Substitutions in a minibinder against a bacterial DUF523 domain-containing protein

Target sequence: MIVVSSCLAGLAVRYNESHCLDTRIRQLIDEGKAISVCPELLGGFSTPREPAEMIGGDGMDVLDGTARVVTKSGEDVTEGYVKGAYLTLKKVKELHATAVVLKEYSPSCGSTWIYNGEFKGKKIKGNGVTAALLGRNGIKVISEERLAEGLNKLI

Starting binder, 88 residues: DPNEKELKRLLKLAEKAEKEEIKRLKKEGITDYEIEEDVVKFPRIDDDRYNFLIFVDFYSPKRNKTYVVVIIKNSKDKEPEIEYYELQ

The predicted pose of the binder on its target:
Amino acid sequence: MIVVSSCLAGLAVRYNESHCLDTRIRQLIDEGKAISVCPELLGGFSTPREPAEMIGGDGMDVLDGTARVVTKSGEDVTEGYVKGAYLTLKKVKELHATAVVLKEYSPSCGSTWIYNGEFKGKKIKGNGVTAALLGRNGIKVISEERLAEGLNKLI
Amino acid sequence: DPNEKELKRLLKLAEKAEKEEIKRLKKEGITDYEIEEDVVKFPRIDDDRYNFLIFVDFYSPKRNKTYVVVIIKNSKDKEPEIEYYELQ
Repeated sequence: MIVVSSCLAGLAVRYNESHCLDTRIRQLIDEGKAISVCPELLGGFSTPREPAEMIGGDGMDVLDGTARVVTKSGEDVTEGYVKGAYLTLKKVKELHATAVVLKEYSPSCGSTWIYNGEFKGKKIKGNGVTAALLGRNGIKVISEERLAEGLNKLI
Repeated sequence: DPNEKELKRLLKLAEKAEKEEIKRLKKEGITDYEIEEDVVKFPRIDDDRYNFLIFVDFYSPKRNKTYVVVIIKNSKDKEPEIEYYELQ
């Protein structure tokens, strides 16, 4: 069983009510091989919502307490992101998922790339909060940008 | 240590919330669960205090579902919040 980010499954769950449909992921769901989750909605956030970026580091640093997640207007939303990450981990364990496919650049889900906290579209290497938590728990996280390689190993 | 005192208070609240959730699950015919507690803490920006999340998980193997009680303390001046989740 594979867990995927809901926006990759075509659900309008991103902060601006958009989605990023991936037909390979949709097919896995239709075949009963994948289930979608949205860590940010599990964290109690709505759609639409204010964009957020991490300040002081990445998701590993957020879990260690040395960085935080803030909205564009300056609201500290770290607690909600950490809560969503832990609820996602619990769902992954419940499903006995062998891998998780996450959307890049999200402060929750980025597995290679995140935004740098300046709200200017600048990308840096790092993990989102959920990706970092899953990684610490030995759960394989696959970027949607590398999905073809990851799917060949999972199918 | 005010963080340690606060954690002790939150753990008592979690114990109370666990007992109430047990009653709710029993009323719904769900009695086969396993209980696990997770305590998460991380520093706040605005002071020398911690944010706390306490998760009390009720995993039912028979239903293959997890019911989660979350106790949230994320502000010095606000009372703790309690939230309930059914992970689908």

The site on the target is mostly helical, with exposed Val82, Tyr86 and Leu87 among the charged Glu79, Lys83, Lys90, Lys91 and Glu94. Beside them lie loop residues Gly65 to Ala67 and Asp76, and Arg68 on a strand. The binder covers this surface with four strands and adjoining loops.

All structures and binding effects here are model predictions, and experiments might show otherwise. Each step makes substitutions in the parent sequence, the best binder so far.

Step 1. Do D38E and F42I make the association less stable?

Prediction: Yes, much less stable. In the parent's first strand, Asp38 forms a salt bridge with target Lys90, and Phe42 rests on target Thr78, Glu79 and Val82. The substitutions lengthen the acid and shrink the hydrophobic side chain. No reliable pose emerges, so contacts cannot explain the loss.

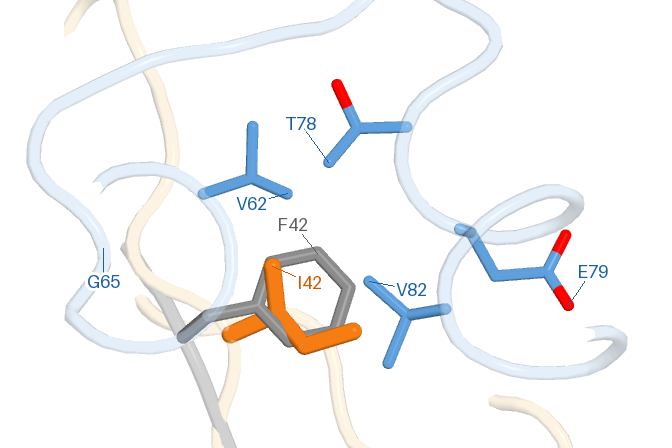
F42I overlaid on the parent's pose near target Thr78, Glu79 and Val82, with the old side chain gray, the new one orange and target residues blue. Only one of the repeated predictions is pictured each time, with dashes for its possible hydrogen bonds; the text counts only contacts that most of the models share.

Step 2. Is the variant with F55Y and N74K the better binder?

Prediction: No, it is far worse. Binder Phe55, on the second strand, lies against target Lys83, Tyr86, Leu87 and Lys90, while binder Asn74, on the third, touches target Glu79. The variant has no dependable pose. Burying a tyrosine hydroxyl may be costly, though the lysine could also be responsible.

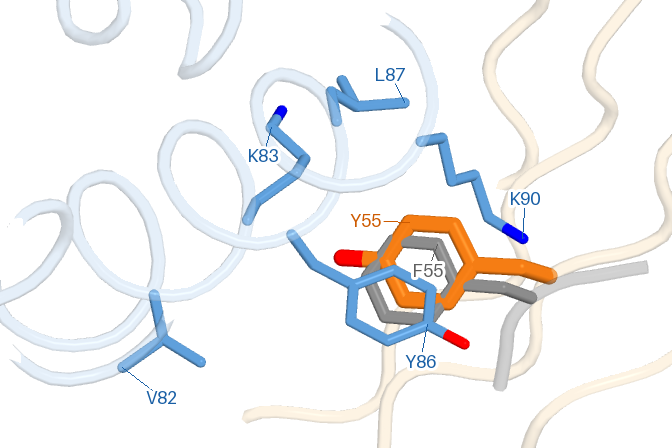
F55Y with target Lys83, Tyr86, Leu87 and Lys90.

Step 3. Do P43Q, I45H, T66R and Y85W improve binding?

Prediction: No, binding falls sharply. Binder loop residues Pro43 and Ile45 touch target Gly65 and target Arg68 and Asp76, respectively. On the strands, binder Thr66 hydrogen-bonds to target Glu94, and binder Tyr85 to target Lys83. With all four changed and the pose uncertain, no single cause can be identified.

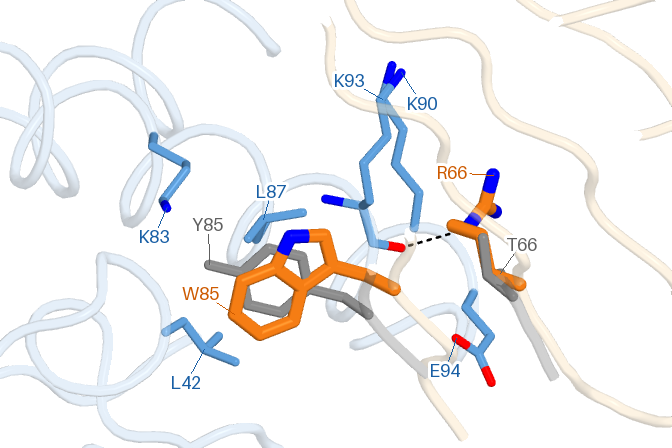
Y85W and T66R with target Lys83, Leu87, Lys90 and Glu94.

Step 4. After I45E and S60D, does binding go down?

Prediction: Yes, a long way. Binder Ser60, on the second strand, has no lasting target contact. A glutamate replacing binder Ile45 could pair with target Arg68 but also be repelled by target Asp76. Without a trustworthy pose, neither possibility can be checked.

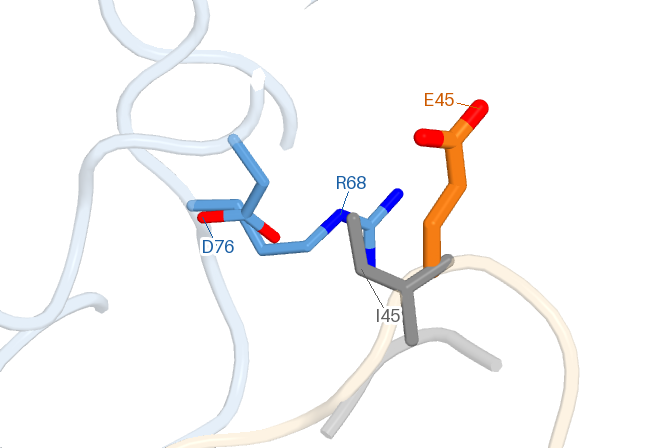
I45E with target Arg68 and Asp76.

Step 5. How would V40Y and I45V change the interaction?

Prediction: They would greatly weaken it. Binder Val40, on the first strand, sits against target Tyr86, where a large ring may not fit. The other substitution trims a carbon from the loop's contact with target Arg68 and Asp76. The placement is too uncertain to separate these effects.

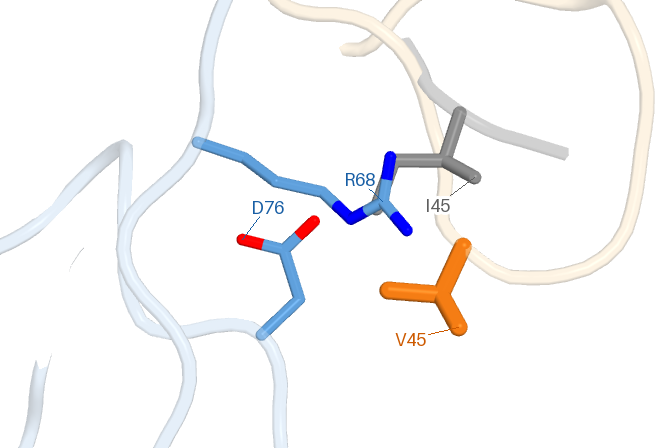
I45V with target Arg68 and Asp76.

Step 6. Do F42A and Q88E destabilize the association?

Prediction: Yes, severely, leaving no convincing pose. Alanine removes the ring covering target Val82 and its neighbors, which plausibly costs hydrophobic contact. Terminal binder Gln88 makes a backbone hydrogen bond with target Lys91, so the effect of changing its side chain is less clear.

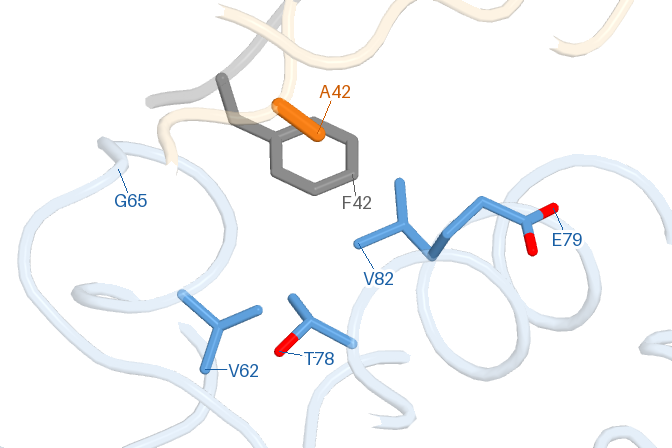
F42A overlaid on the parent's pose near target Thr78, Glu79 and Val82.

Step 7. Is the variant with F55H and L87R the better binder?

Prediction: No, it is much worse, and its pose is unresolved. Histidine puts a smaller, polar ring at the hydrophobic center. Binder Leu87, in the tail, lies along target Lys90 and Lys91, where arginine would add like charge. Either change could hurt.

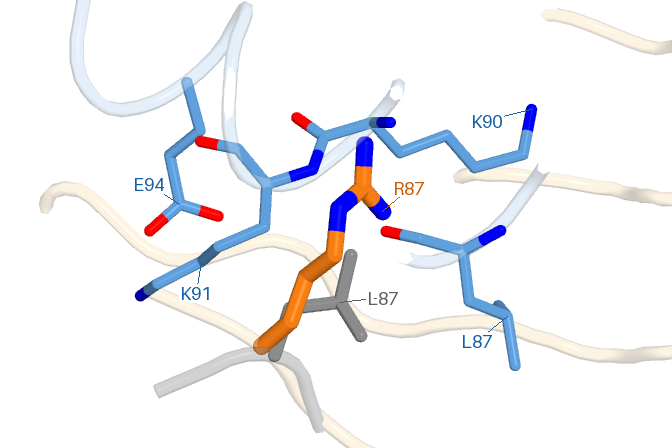
L87R overlaid on the parent's pose near target Lys90, Lys91 and Glu94.

Step 8. Do E79K and L87V make the binder hold the target better?

Prediction: No, it binds far worse. Binder Glu79 is a loop residue without a persistent target contact, so contacts say little about reversing its charge. Valine may be too short to replace leucine against the two target lysines, but no reliable pose confirms this.

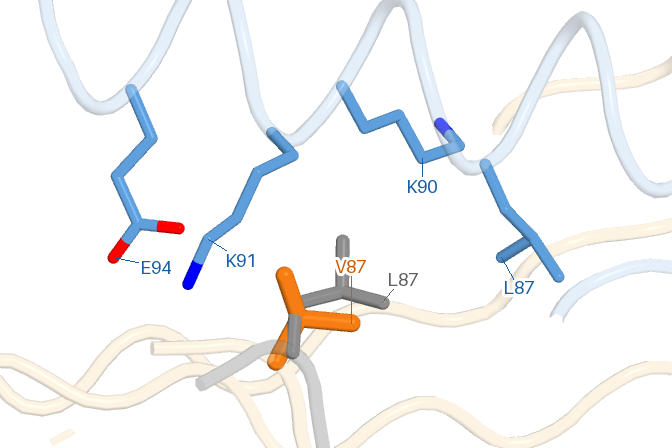
L87V with target Leu87, Lys90 and Lys91.

Step 9. Does binding drop after L53Q and F55Y?

Prediction: Yes, steeply. Binder Leu53, beside Phe55 on the second strand, touches target Glu79, Val82 and Lys83. Both substitutions add polar groups to this hydrophobic patch, and no clear pose remains. F55Y has now appeared twice in losing variants, though never alone.

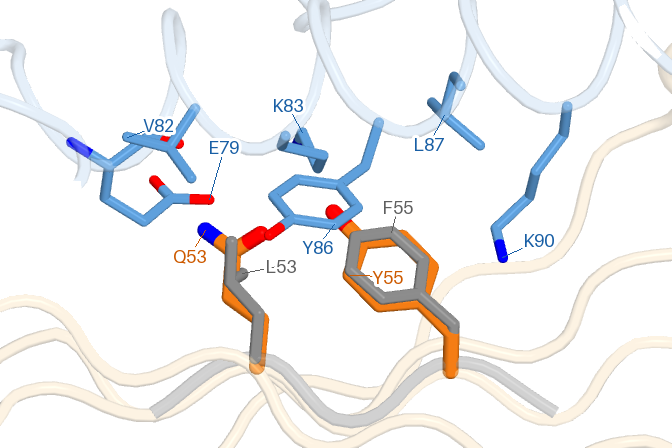
F55Y and L53Q overlaid on the parent's pose near target Val82, Lys83, Tyr86 and Leu87.

Step 10. What would E83V and L87N do to the interaction?

Prediction: They would weaken it considerably. Valine cannot keep the salt bridge from binder Glu83, on the fourth strand, to target Lys83. Asparagine offers less hydrocarbon than leucine to the stems of target Lys90 and Lys91. Both explanations are tentative because the pose is uncertain.

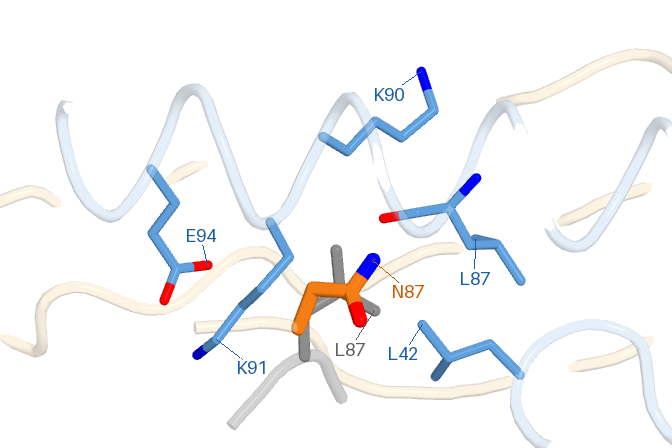
L87N overlaid on the parent's pose near target Lys90, Lys91 and Glu94.

Step 11. Do F42I and N51S make the association less stable?

Prediction: No, it becomes more stable, and this variant becomes the parent. Binder Ile42 keeps target Glu79 and Val82 but gives up Thr78. On the second strand, binder Asn51 had no lasting contact, whereas Ser51 touches and hydrogen-bonds to target Glu79. Binder Leu53 and Ile72 lose contact with that glutamate. The new hydrogen bond may help, and F42I, also present in step 1, evidently depends on its company.

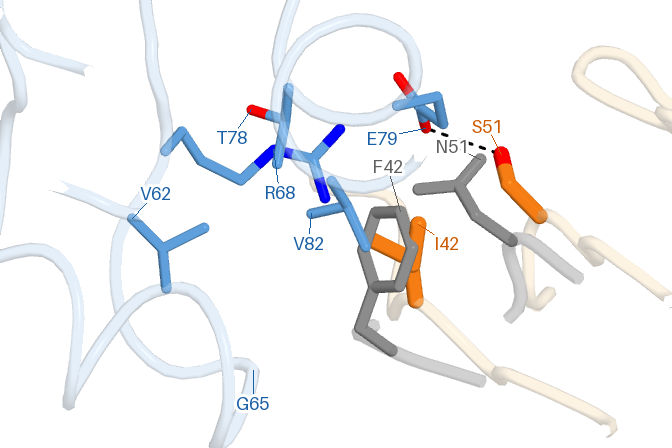
F42I and N51S with target Thr78, Glu79 and Val82.

Step 12. Is the variant with P43R and I45P the better binder?

Prediction: Yes, it is better, and both substitutions carry forward. Binder Arg43 only grazes target Gly65 and Ala67, where Pro43 rested on Gly65. Binder Ile45 had no stable contact in this parent, but Pro45 settles against target Thr66 and Ala67. Binder Arg44 gains contact with target Asp76 and a salt bridge to target Glu79. Moving the proline may shape the loop in a way that histidine, glutamate and valine at 45 could not.

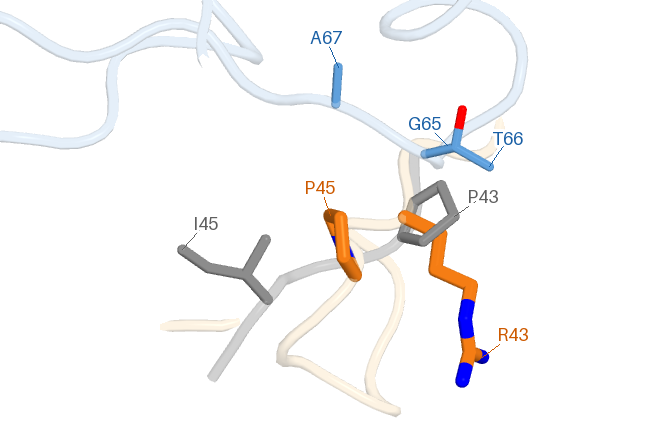
I45P and P43R near target Gly65, Thr66 and Ala67, with the old binder overlaid on the new pose.

Step 13. Do E18R, D38E, R43T and Y85H improve binding?

Prediction: Yes, binding rises, and all four enter the parent sequence. Binder Glu38 keeps the salt bridge to target Lys90 and also reaches target Tyr86. Binder His85 stays on target Leu87 but loses tyrosine's hydrogen bond to Lys83. Binder position 43 still makes only glancing contact, and helical position 18 makes no steady one.

Elsewhere, binder Asp47 pairs with target Arg68, although binder Arg49 brings like charge close to it. Binder Arg44 loses its bridge to target Glu79, and binder Thr66 a hydrogen bond to target Glu94. Credit cannot be assigned, but D38E, like F42I, is compatible with a gain despite step 1.

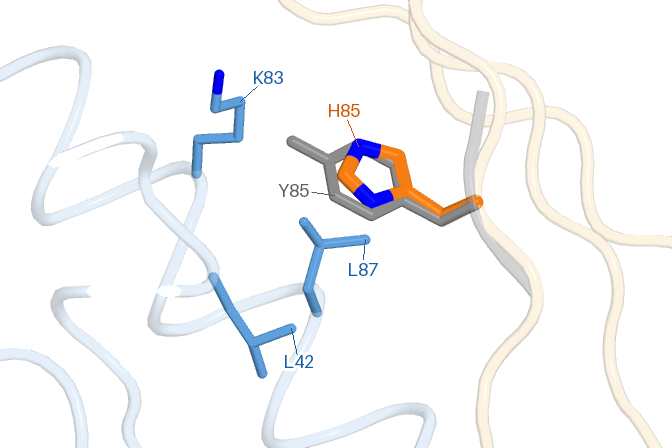
Y85H with target Leu42, Lys83 and Leu87.

Step 14. After E38P and E83F, does binding go down?

Prediction: Yes, drastically, and no credible pose is found. The substitutions remove the binder acids paired with target Lys90 and Lys83. Proline may also disrupt the first strand, since it lacks a backbone hydrogen-bond donor.

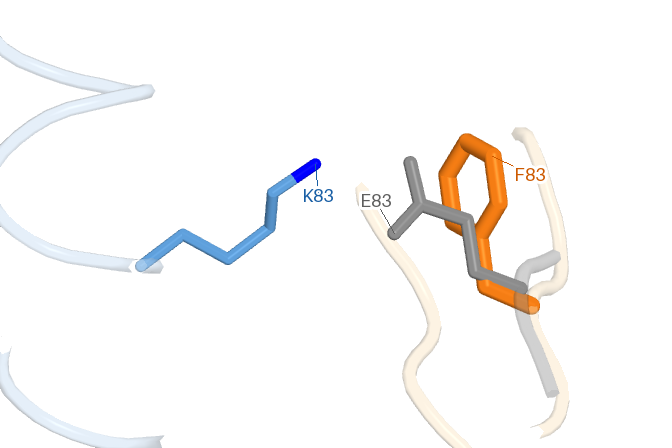
E83F overlaid on the parent's pose near target Lys83.

Step 15. How would E38K, V40R, F55W and E83D change the interaction?

Prediction: They would weaken it greatly. Two positive side chains arrive near target Tyr86 and Lys90, the central ring grows, and the acid serving target Lys83 shortens. Repulsion and crowding are plausible, but the pose is too doubtful to show either.

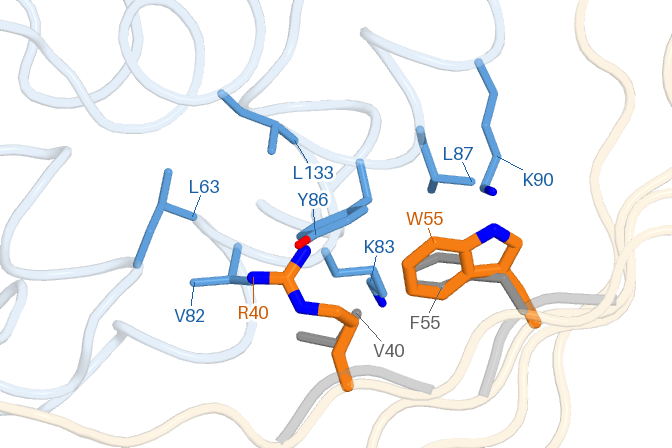
F55W and V40R overlaid on the parent's pose near target Tyr86, Leu87 and Lys90.

Step 16. Do T43P and S51N destabilize the association?

Prediction: Yes, by a large margin. Both restore starting residues. Binder Asn51 keeps the hydrogen bond to target Glu79, so that bond alone cannot explain a preference for serine. Binder Pro43 rests on target Gly65 and Pro45 gains target Arg68, but binder Arg44 loses its contacts with target Arg68 and Asp76, including the Asp76 salt bridge. Prolines on both sides may restrict that arginine.

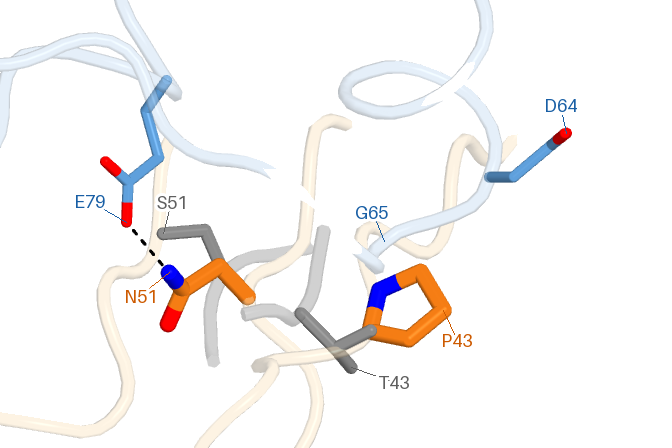
T43P and S51N with target Asp64, Gly65 and Glu79.

Step 17. Is the variant with E38K and N74D the better binder?

Prediction: No, it is far worse. Binder Lys38 still touches target Tyr86 but has no salt bridge to Lys90. Binder Asn74 hydrogen-bonded to target Glu79, whereas Asp74 sets one negative charge beside another. Binder Asp47 also loses its bridge to target Arg68. Poorer charge matching probably outweighs new hydrogen bonds to target Glu94 and the Asp76 backbone.

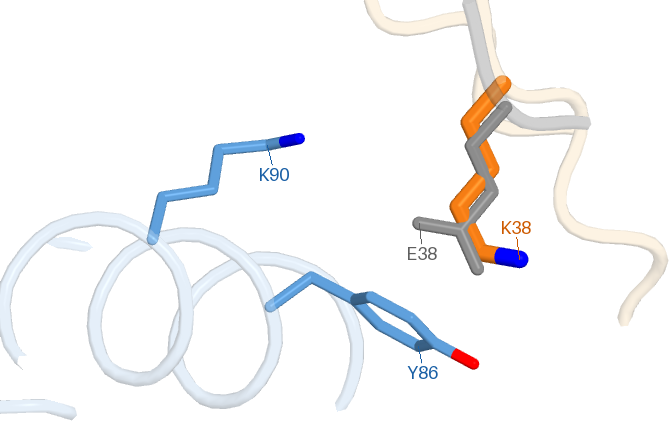
E38K with target Tyr86 and Lys90.

Step 18. Do E38D, D57T, T66N and E83Y make the binder hold the target better?

Prediction: No, it binds worse. Binder Asp38 keeps target Lys90 but no longer reaches Tyr86. On the second strand, binder Thr57 trades aspartate's salt bridge to Lys90 for a hydrogen bond. Binder Tyr83 touches target Lys83 without pairing charges, and position 66 remains marginal. Binder Leu87 leaves target Lys90 and Lys91. New bridges from binder Glu36 to target Lys90 and binder Arg44 to target Glu79 apparently do not compensate.

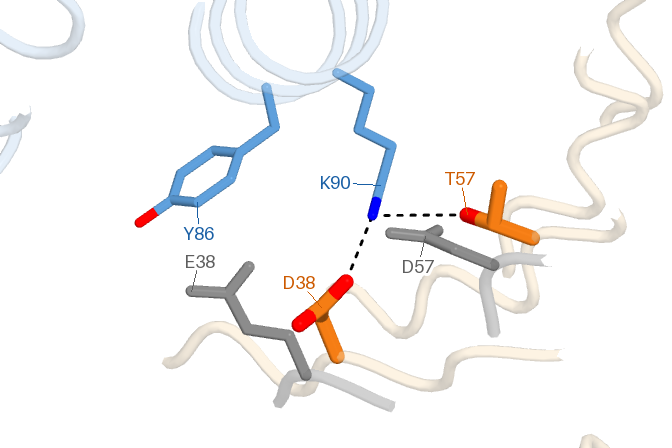
E38D and D57T with target Tyr86 and Lys90.

The best design comes from step 13 and is predicted to bind far better than the start. It carries E18R, D38E, F42I, P43T, I45P, N51S and Y85H.

Final sequence: DPNEKELKRLLKLAEKARKEEIKRLKKEGITDYEIEEEVVKITRPDDDRYSFLIFVDFYSPKRNKTYVVVIIKNSKDKEPEIEYHELQ

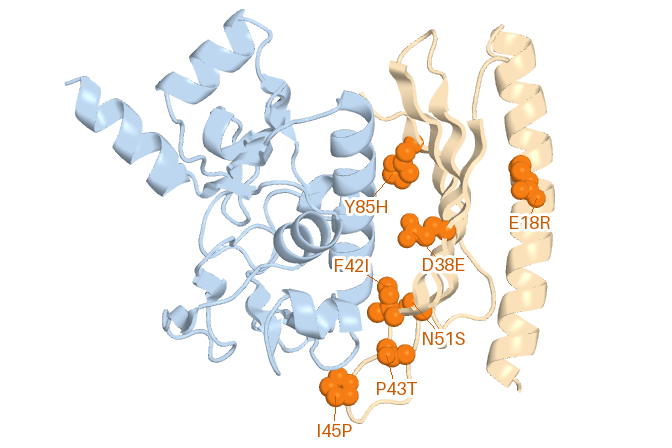
The whole final complex, with the target pale blue, the binder pale orange and side chains differing from the start as orange spheres.

Although no substitution was tested alone, the predictions favor a hydrophobic center of binder Val40, Ile42, Leu53, Phe55 and Val68 over target Val82, Tyr86 and Leu87, with binder Leu87 along target Lys90 and Lys91. Around it, they favor acids at binder 38 and 57 for target Lys90, and at binder 83 for target Lys83. Target Glu79 suits neutral hydrogen-bond donors, binder Ser51 and Asn74. In the binder loop, Pro45 fits against target Thr66 and Ala67, Arg44 pairs with target Asp76, and Asp47 with target Arg68.

The predictions argue against polar or larger rings at binder 55, alanine at 42, replacing leucine at 87, removing the acids that face target lysines, adding an acid at 74, and prolines on both sides of Arg44.